# Mutating a minibinder against a Thermosipho methyltransferase

One target leucine stood out at this site: its backbone paired with a strand of the starting binder, while its side chain met both that strand and a binder helix. The target was the decarboxylating precorrin-6Y C5,15-methyltransferase from Thermosipho, or possibly one domain of it, and the minibinder had 92 residues. All structures and verdicts here came from prediction, with no affinity measured.

Target sequence: MYFEDEFFLHENTPITKSEIRAIVYSKLNLNKKDVFWDIGAGSGAVSIEASFLCKKVFAVEKKLERVKTINENIRRAKAKNIDVILGEAPQALEDLPSPTKVFIGGSEDKTFEILTAVERKILNGGIIVATSITLETLYTIDDFYKGQKKEIIQVGVTKLSSHKKRMFIARNPIFIITVWR

Starting binder: MSDLTLEQIAALLERAIEDLAARAGVDLSTGRAVRVRITERDPDGRPPERVDFAQRIDDAERFLLDALLDLAAFIAERYGVDVTVISSTTDD

Co-folded model of the target and the binder:
Amino acid sequence: MYFEDEFFLHENTPITKSEIRAIVYSKLNLNKKDVFWDIGAGSGAVSIEASFLCKKVFAVEKKLERVKTINENIRRAKAKNIDVILGEAPQALEDLPSPTKVFIGGSEDKTFEILTAVERKILNGGIIVATSITLETLYTIDDFYKGQKKEIIQVGVTKLSSHKKRMFIARNPIFIITVWR
Amino acid sequence: MSDLTLEQIAALLERAIEDLAARAGVDLSTGRAVRVRITERDPDGRPPERVDFAQRIDDAERFLLDALLDLAAFIAERYGVDVTVISSTTDD
Repeated sequence: MYFEDEFFLHENTPITKSEIRAIVYSKLNLNKKDVFWDIGAGSGAVSIEASFLCKKVFAVEKKLERVKTINENIRRAKAKNIDVILGEAPQALEDLPSPTKVFIGGSEDKTFEILTAVERKILNGGIIVATSITLETLYTIDDFYKGQKKEIIQVGVTKLSSHKKRMFIARNPIFIITVWR
Repeated sequence: MSDLTLEQIAALLERAIEDLAARAGVDLSTGRAVRVRITERDPDGRPPERVDFAQRIDDAERFLLDALLDLAAFIAERYGVDVTVISSTTDD
């Protein structure tokens, strides 16, 4: 089950937009056997949609107001099979069951530590997908997985405005990194 | 940075939620599982100490889950500890 961006409450909370979510799911190749970690869950859009595709979802978010938003969006979507974790990665990841699939939607200045924690836990044959707006985060992920099978794409979305003077409004381009473990 | 032990901090938070639930007439025996973990922030080279407790909070009692989250954030700031809250949607 997939939702429009407007379905999710996200006034003061980051949301991975629907076009990017579709690409992320395609790269993750989610299925009903997957244990999925959504690190930096924001408004919960990825976690909630993934819960309809996976066995189990762990939505990790450090900001209190974002966790409250995730909980409300879960209720609105009637999503199940999600554990919501108020906590900061990488420490909040320590006791989670090992994942088969991981999405890293935001890591700020903790990218290296988060990748280190993910590598300790991810099962063989797993897939990691990360998004980044910044070259610094992109470089950290690329360097961490030097020599590994990976793909890096840049995605730009430009949408026609709903204003009376219709014009295309470009979003910040986003890097999507896929790592096959 | 705190004069309280992790166990004392956990007890403080646990009792506060129990008291709020009691005042609101809310039954804590049903609902989704909510686990709270309090972890030492600066262990000085030791493995960090931690203490866990669990509550059940019905989905209809959003104010109580929100109160737990608010208190967790306050406790983390006030006592210089890490507080992790884990809410499950799989409880019936």

Binder strand 3 ran alongside target residues I82 to L86, and binder helix 2 lay against the target helix spanning L64 to R75. Each mutant was built on, and compared with, the current lead, initially the starting binder.

## 1. A73→V

With A73→V, predicted binding to the target got better. Alanine at this helix 2 position had only grazed target L64, whereas valine packed against it, probably because the branched side chain reached further. An unfavorable approach of binder D70 to target E65 also disappeared. This mutant became the current lead.

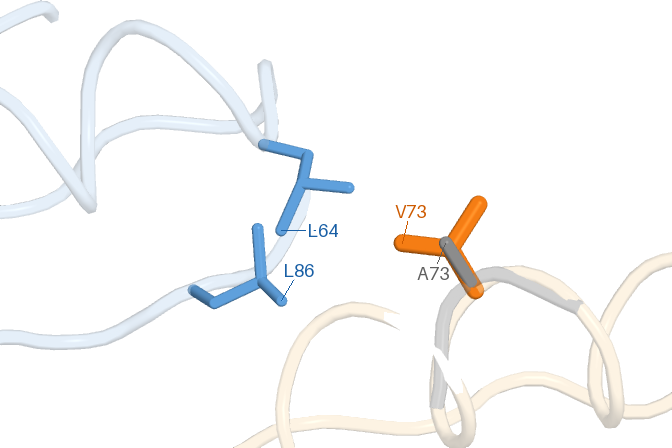
A73→V near target L64 and L86, with the old side chain gray, the new one orange and target residues blue. Only one of the repeated predictions is pictured each time, with dashes for its possible hydrogen bonds; the text goes by what most predictions agree on, which may be fewer bonds.

## 2. S87→A

S87→A was logged against the current lead as worse in predicted binding. This strand 3 position kept its backbone hydrogen bonding to target V84 after losing the hydroxyl, so the contacts did not explain the decline. The lead was unchanged.

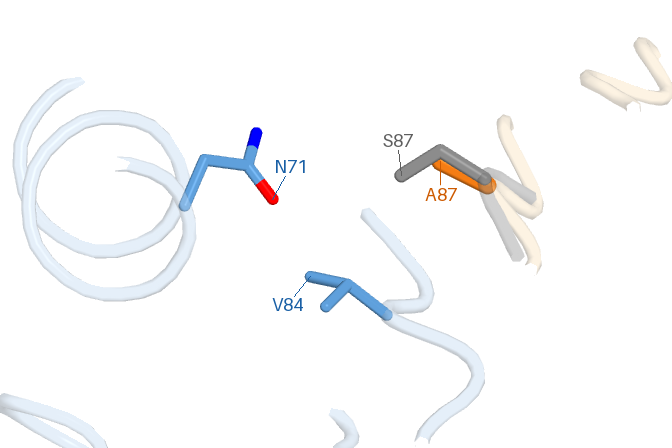
S87→A beside target N71 and V84.

## 3. R62→Y, I86→L, T89→V

According to the prediction, the mutant with R62→Y, I86→L and T89→V bound far worse than the current lead. On helix 2, tyrosine still touched target R75 but lost the salt bridge to target E72. On strand 3, leucine preserved packing against target D83 and I85.

In the following loop, valine met target I74 and paired through its backbone with target N81 and I82, but lacked the hydroxyl that had bonded to them. Binder R50 gained a salt bridge to target E94. The polar losses may have outweighed these gains, and the set was dropped.

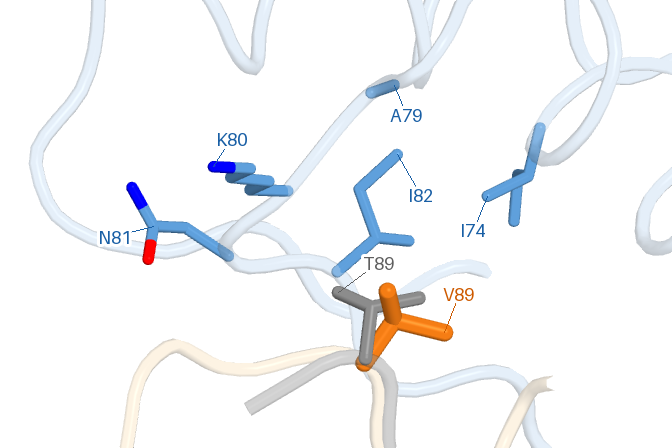
T89→V among target I74, N81 and I82.

## 4. R50→H, D70→S, V73→E, T90→S

Relative to the current lead, R50→H, D70→S, V73→E and T90→S seemed to strongly disfavor complex formation in the model. Position 50 on strand 2 lost its salt bridge to target D95. On helix 2, serine reduced the salt bridge with target K68 to a hydrogen bond, and glutamate put a charge against hydrophobic target L64. Loop position 90 let go of target K56 and N81. Any of these could have contributed, and none was kept.

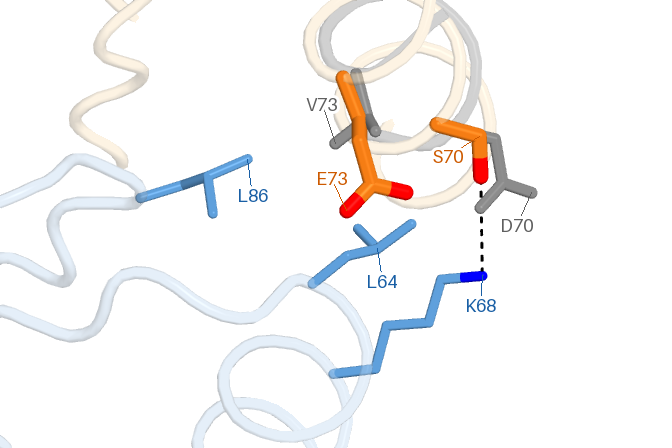
D70→S and V73→E facing target L64, K68 and L86.

## 5. R62→Q

For R62→Q, the computed effect on target binding was about nil. Arginine on helix 2 had formed a salt bridge with target E72 while sitting against the like charge of target R75. Glutamine merely brushed target N71, and binder T89 picked up contact with target K80. Losing an attraction and a repulsion together may have evened out. The lead kept arginine.

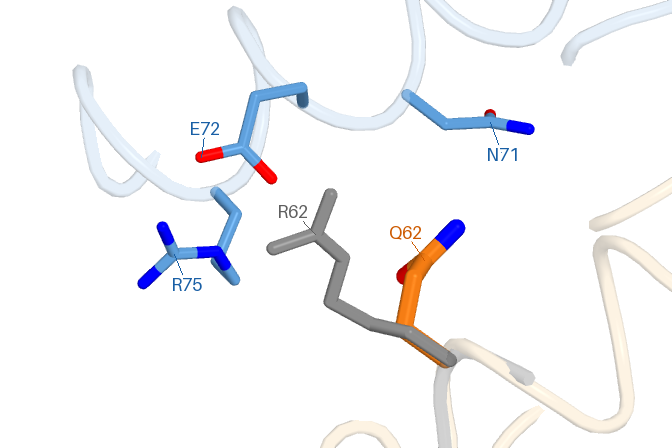
R62→Q with target N71, E72 and R75.

## 6. D66→N, L69→E, V73→D

The predicted interface for D66→N, L69→E and V73→D was likely far worse than that of the current lead. The mutant could not be placed reliably and was discarded. In the lead's helix 2, D66 had rested on target K68, L69 on target L64, V67 and L86, and V73 on target L64. Burying carboxylates against that hydrophobic patch would plausibly be costly.

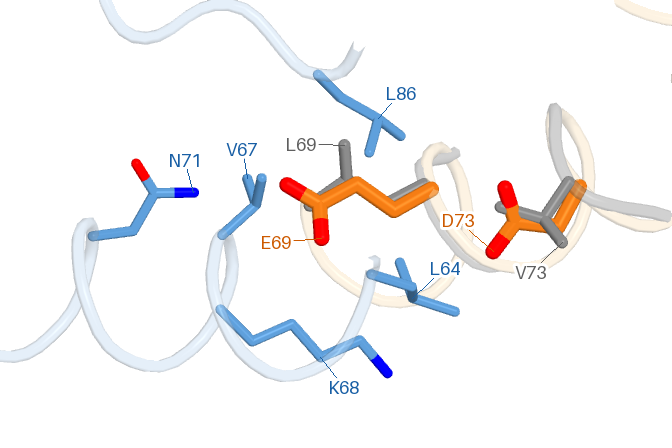
L69→E and V73→D laid onto the earlier design's pose, near target L64, V67 and L86.

## 7. R50→D, D66→N, V85→L, T90→I

When it came to R50→D, D66→N, V85→L and T90→I, predicted binding got far worse. No trustworthy complex emerged, leaving only the old contacts as clues. An acid now replaced the arginine paired with target D95, inviting repulsion, and leucine may have fitted poorly where binder V85 had paired with and packed against target L86. Contacts from binder D66 to target K68, and binder T90 to target K56 and N81, were also at stake. The lead stood.

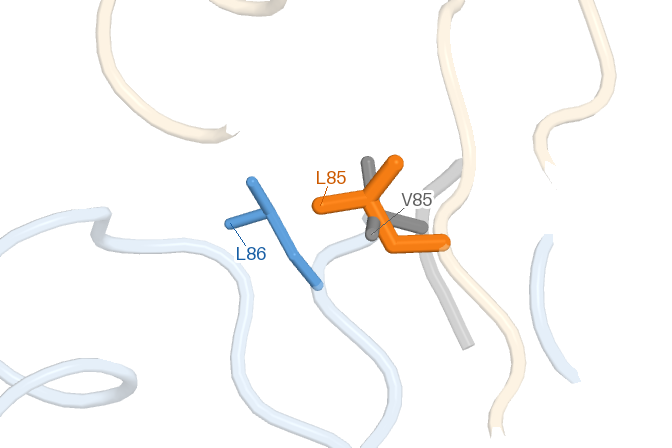
V85→L superimposed on the earlier design's pose, beside target L86.

## 8. L69→V, T84→S, S87→L, T89→W

The prediction logged for L69→V, T84→S, S87→L and T89→W was far worse than for the current lead. The binding geometry was unresolved. Valine shortened the side chain facing target L64, V67 and L86, while tryptophan removed the hydroxyl bonded to the backbone of target N81 and I82. Leucine may have crowded the strand pairing at target V84; binder T84 had made only glancing contact. The mutant was set aside.

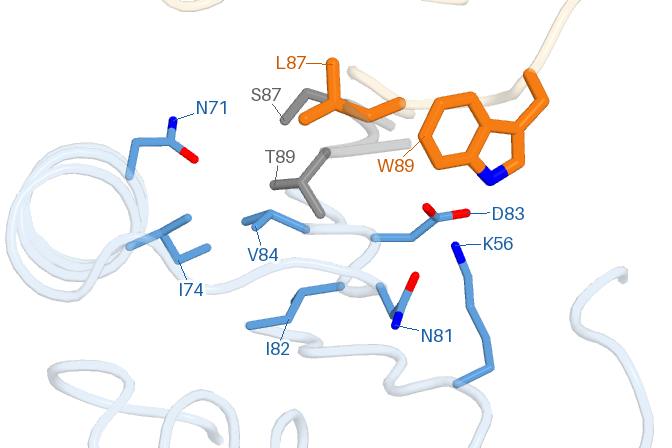
T89→W and S87→L laid onto the earlier design's pose, near target I74, N81, I82 and V84.

## 9. L69→F, T84→G, V85→R, S87→Y

The mutant carrying L69→F, T84→G, V85→R and S87→Y was predicted to bind far worse than the current lead. It found no dependable position on the target. Binder V85 and S87 had paired with target L86 and V84, so a flexible glycine, a charge and a bulky ring together may have unsettled strand 3. Phenylalanine also changed the helix 2 surface facing the hydrophobic patch. Nothing was carried forward.

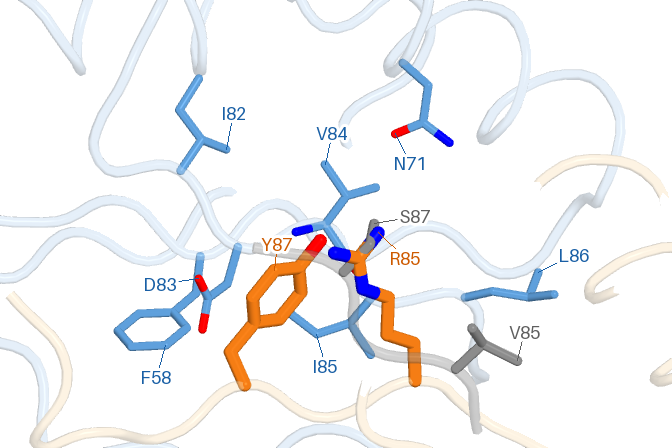
S87→Y and V85→R overlaid on the earlier design's pose, near target N71, V84 and L86.

## 10. L69→Y

Compared with the current lead, L69→Y appeared to disfavor the modelled complex. Tyrosine retained leucine's packing against target L64, V67 and L86 and added a hydrogen bond to target N71. The contacts alone did not account for the loss, though the larger ring may have fitted awkwardly in these surroundings. The lead did not change.

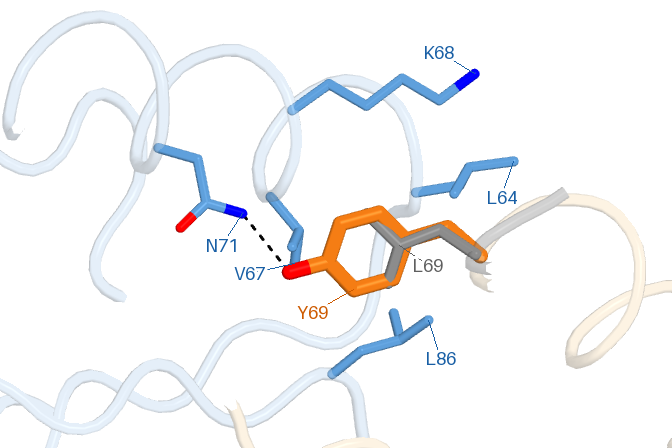
L69→Y against target L64, V67, N71 and L86.

## 11. R32→P, Q55→R, S87→A

For R32→P, Q55→R and S87→A together, the computed effect on binding was favorable. Neither loop position 32 nor strand 2 position 55 had steady target contact before or after, and position 87 kept its backbone pairing with target V84. The contacts offered no explanation. Since S87→A alone had been worse, the other mutations may have acted through the binder's own fold. All three entered the current lead.

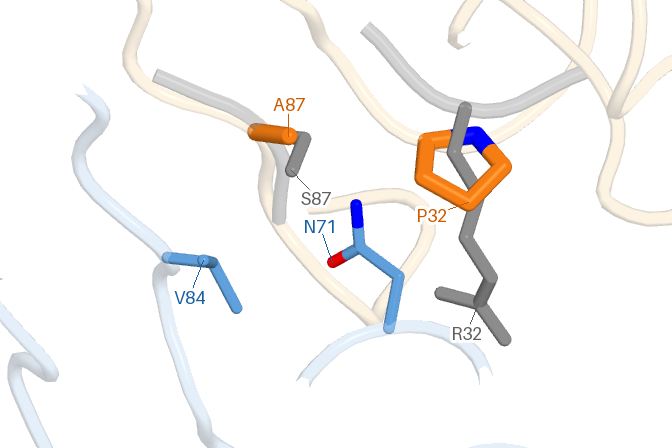
S87→A and R32→P, shown with target N71 and V84.

## 12. R23→E, E40→D, T89→S

The computed interface for R23→E, E40→D and T89→S was likely worse than the current lead's. Positions 23, on helix 1, and 40, in a loop, made no lasting target contact in either form. Serine preserved the hydrogen bonds to target N81 and I82 but lost packing against target I74 and I82. That suggested a role for threonine's methyl group, without isolating it. The set was dropped.

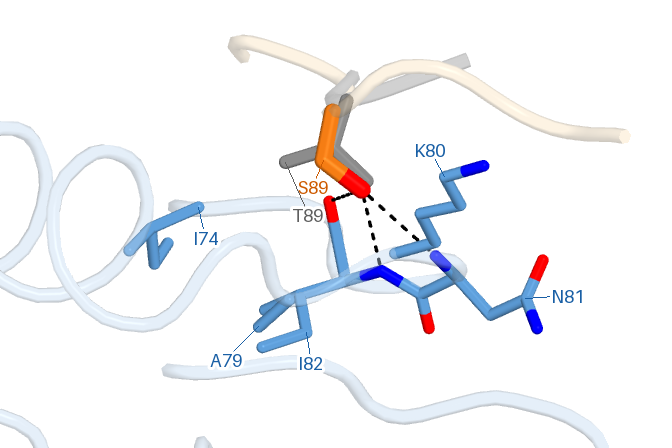
T89→S beside target I74, N81 and I82.

## 13. R50→V, L69→F, A87→I

With R50→V, L69→F and A87→I, expected binding got far worse. The model gave no reliable arrangement of the two proteins. Valine could not replace the salt bridge to target D95, phenylalanine reshaped the contact with target L64, V67 and L86, and isoleucine added bulk where the binder paired with target V84. Their shares could not be separated, and the lead stood.

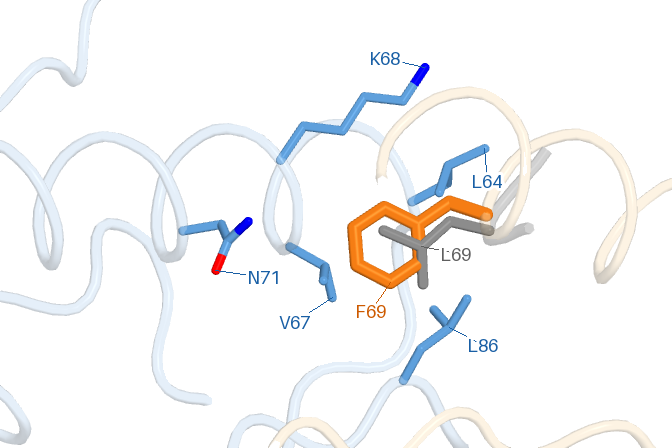
L69→F near target L64, V67 and L86.

## 14. S29→D, E49→R, R62→Q

S29→D, E49→R and R62→Q went into the log as about equivalent to the current lead in predicted binding. Loop positions 29 and 49 never steadily engaged the target. Glutamine traded the salt bridge to target E72 for faint contact with target N71 and R75, again suggesting that this bridge was dispensable. The mutations were not adopted.

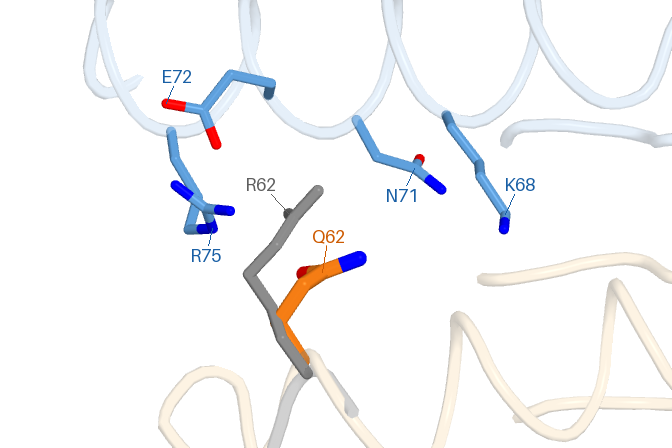
R62→Q opposite target N71, E72 and R75.

## 15. L69→F

According to the prediction, L69→F bound far worse than the current lead. Phenylalanine met target L64, V67 and L86 just as leucine had, so the contacts did not reveal the cause. A flat, rigid ring may have suited this setting less well, and it lacked tyrosine's hydroxyl for target N71. Leucine stayed.

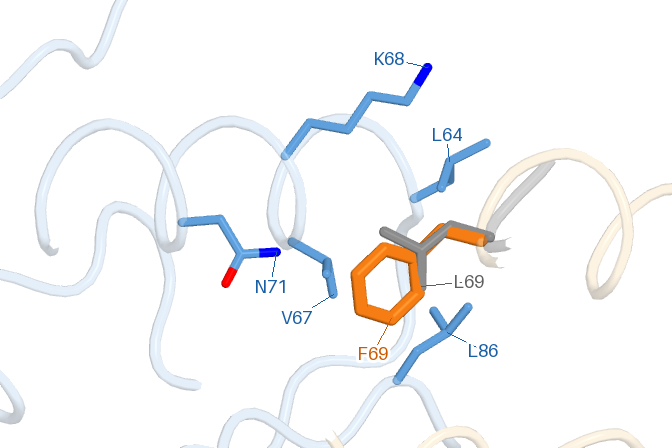
L69→F among target L64, V67, N71 and L86.

## 16. S29→T, D66→F, L69→Y, F74→E

Relative to the current lead, S29→T, D66→F, L69→Y and F74→E seemed to favor complex formation in the model. Binder F66 kept the contact with target K68 and extended it to N71. Binder Y69, one helical turn away, covered target L64, V67 and L86 and hydrogen-bonded to that same N71. Positions 29 and 74 remained without steady target contact, and binder I86 lost its packing against target D83.

Tyrosine alone had been worse in an earlier lead, so its value apparently depended on context. The neighboring F66 was a plausible but unproven partner. This mutant became the current lead.

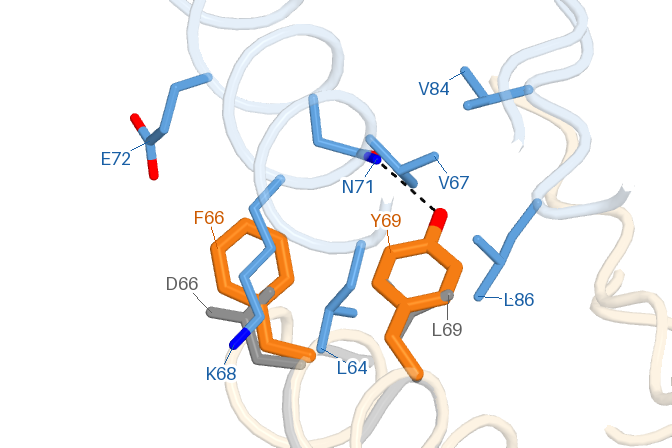
L69→Y and D66→F with target L64, V67, K68, N71 and L86.

## 17. D82→L, T84→E, V85→F, D92→Q

The modelled interface for D82→L, T84→E, V85→F and D92→Q was likely far worse than the current lead's. Its placement was too uncertain to read. On strand 3, D82 had skimmed target Q91 and T84 had lightly touched the region around target G87, while terminal D92 had no stable partner. Binder V85 had been the most engaged, so a large ring there may have disrupted pairing with target L86. The mutant was discarded.

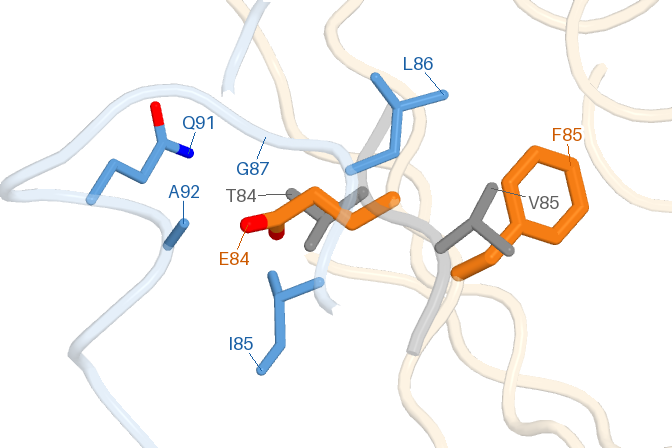
V85→F and T84→E laid onto the earlier design's pose, near target I85, L86, G87 and A92.

## 18. R50→N, L65→I, D82→A, I86→T

For R50→N, L65→I, D82→A and I86→T, the predicted effect on binding was unfavorable. Asparagine gave up the salt bridge to target D95, and binder positions 65, on helix 2, and 82 lost marginal contacts with target N71 and Q91, respectively. Threonine touched target D83 as well as I85, but offered less hydrophobic surface than isoleucine. The missing bridge was one plausible cause, and the lead was retained.

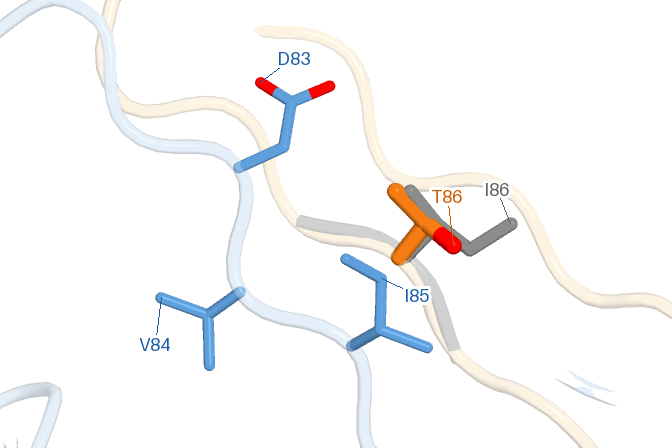
I86→T across from target D83, V84 and I85.

## The final design and what the target wants

The best design was mutant 16, with a confidently predicted interface that ranked far above the start. It carried S29→T, R32→P, Q55→R, D66→F, L69→Y, A73→V, F74→E and S87→A.

Final binder: MSDLTLEQIAALLERAIEDLAARAGVDLTTGPAVRVRITERDPDGRPPERVDFARRIDDAERFLLFALYDLAVEIAERYGVDVTVIASTTDD

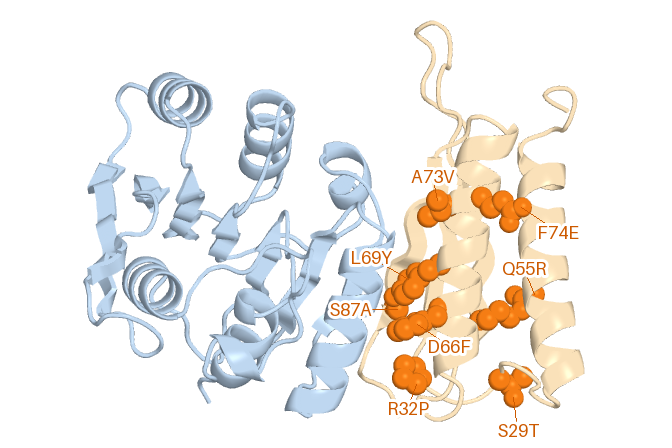
The final complex, with the target pale blue, the binder pale orange and side chains that differ from the start as orange spheres.

The predictions favored a binder strand paired with target I82 to L86, with compact V85, hydrophobic I86 and a small residue at 87. Just beyond it, threonine suited binder position 89, offering a hydroxyl to the target backbone and a methyl group for packing.

On helix 2, they favored covering target L64, V67 and L86 with valine at 73 and either leucine at 69 or tyrosine in the combination that included F66. Around this core, binder R37 and R50 paired with target D95, and binder D70 with target K68. Every mutant lacking R50 fared worse, though always alongside other mutations, whereas binder position 62 tolerated glutamine.

The predictions argued directly against phenylalanine at binder position 69. Less directly, through combined mutations, they argued against acids facing the hydrophobic patch and larger side chains at binder positions 85 and 87.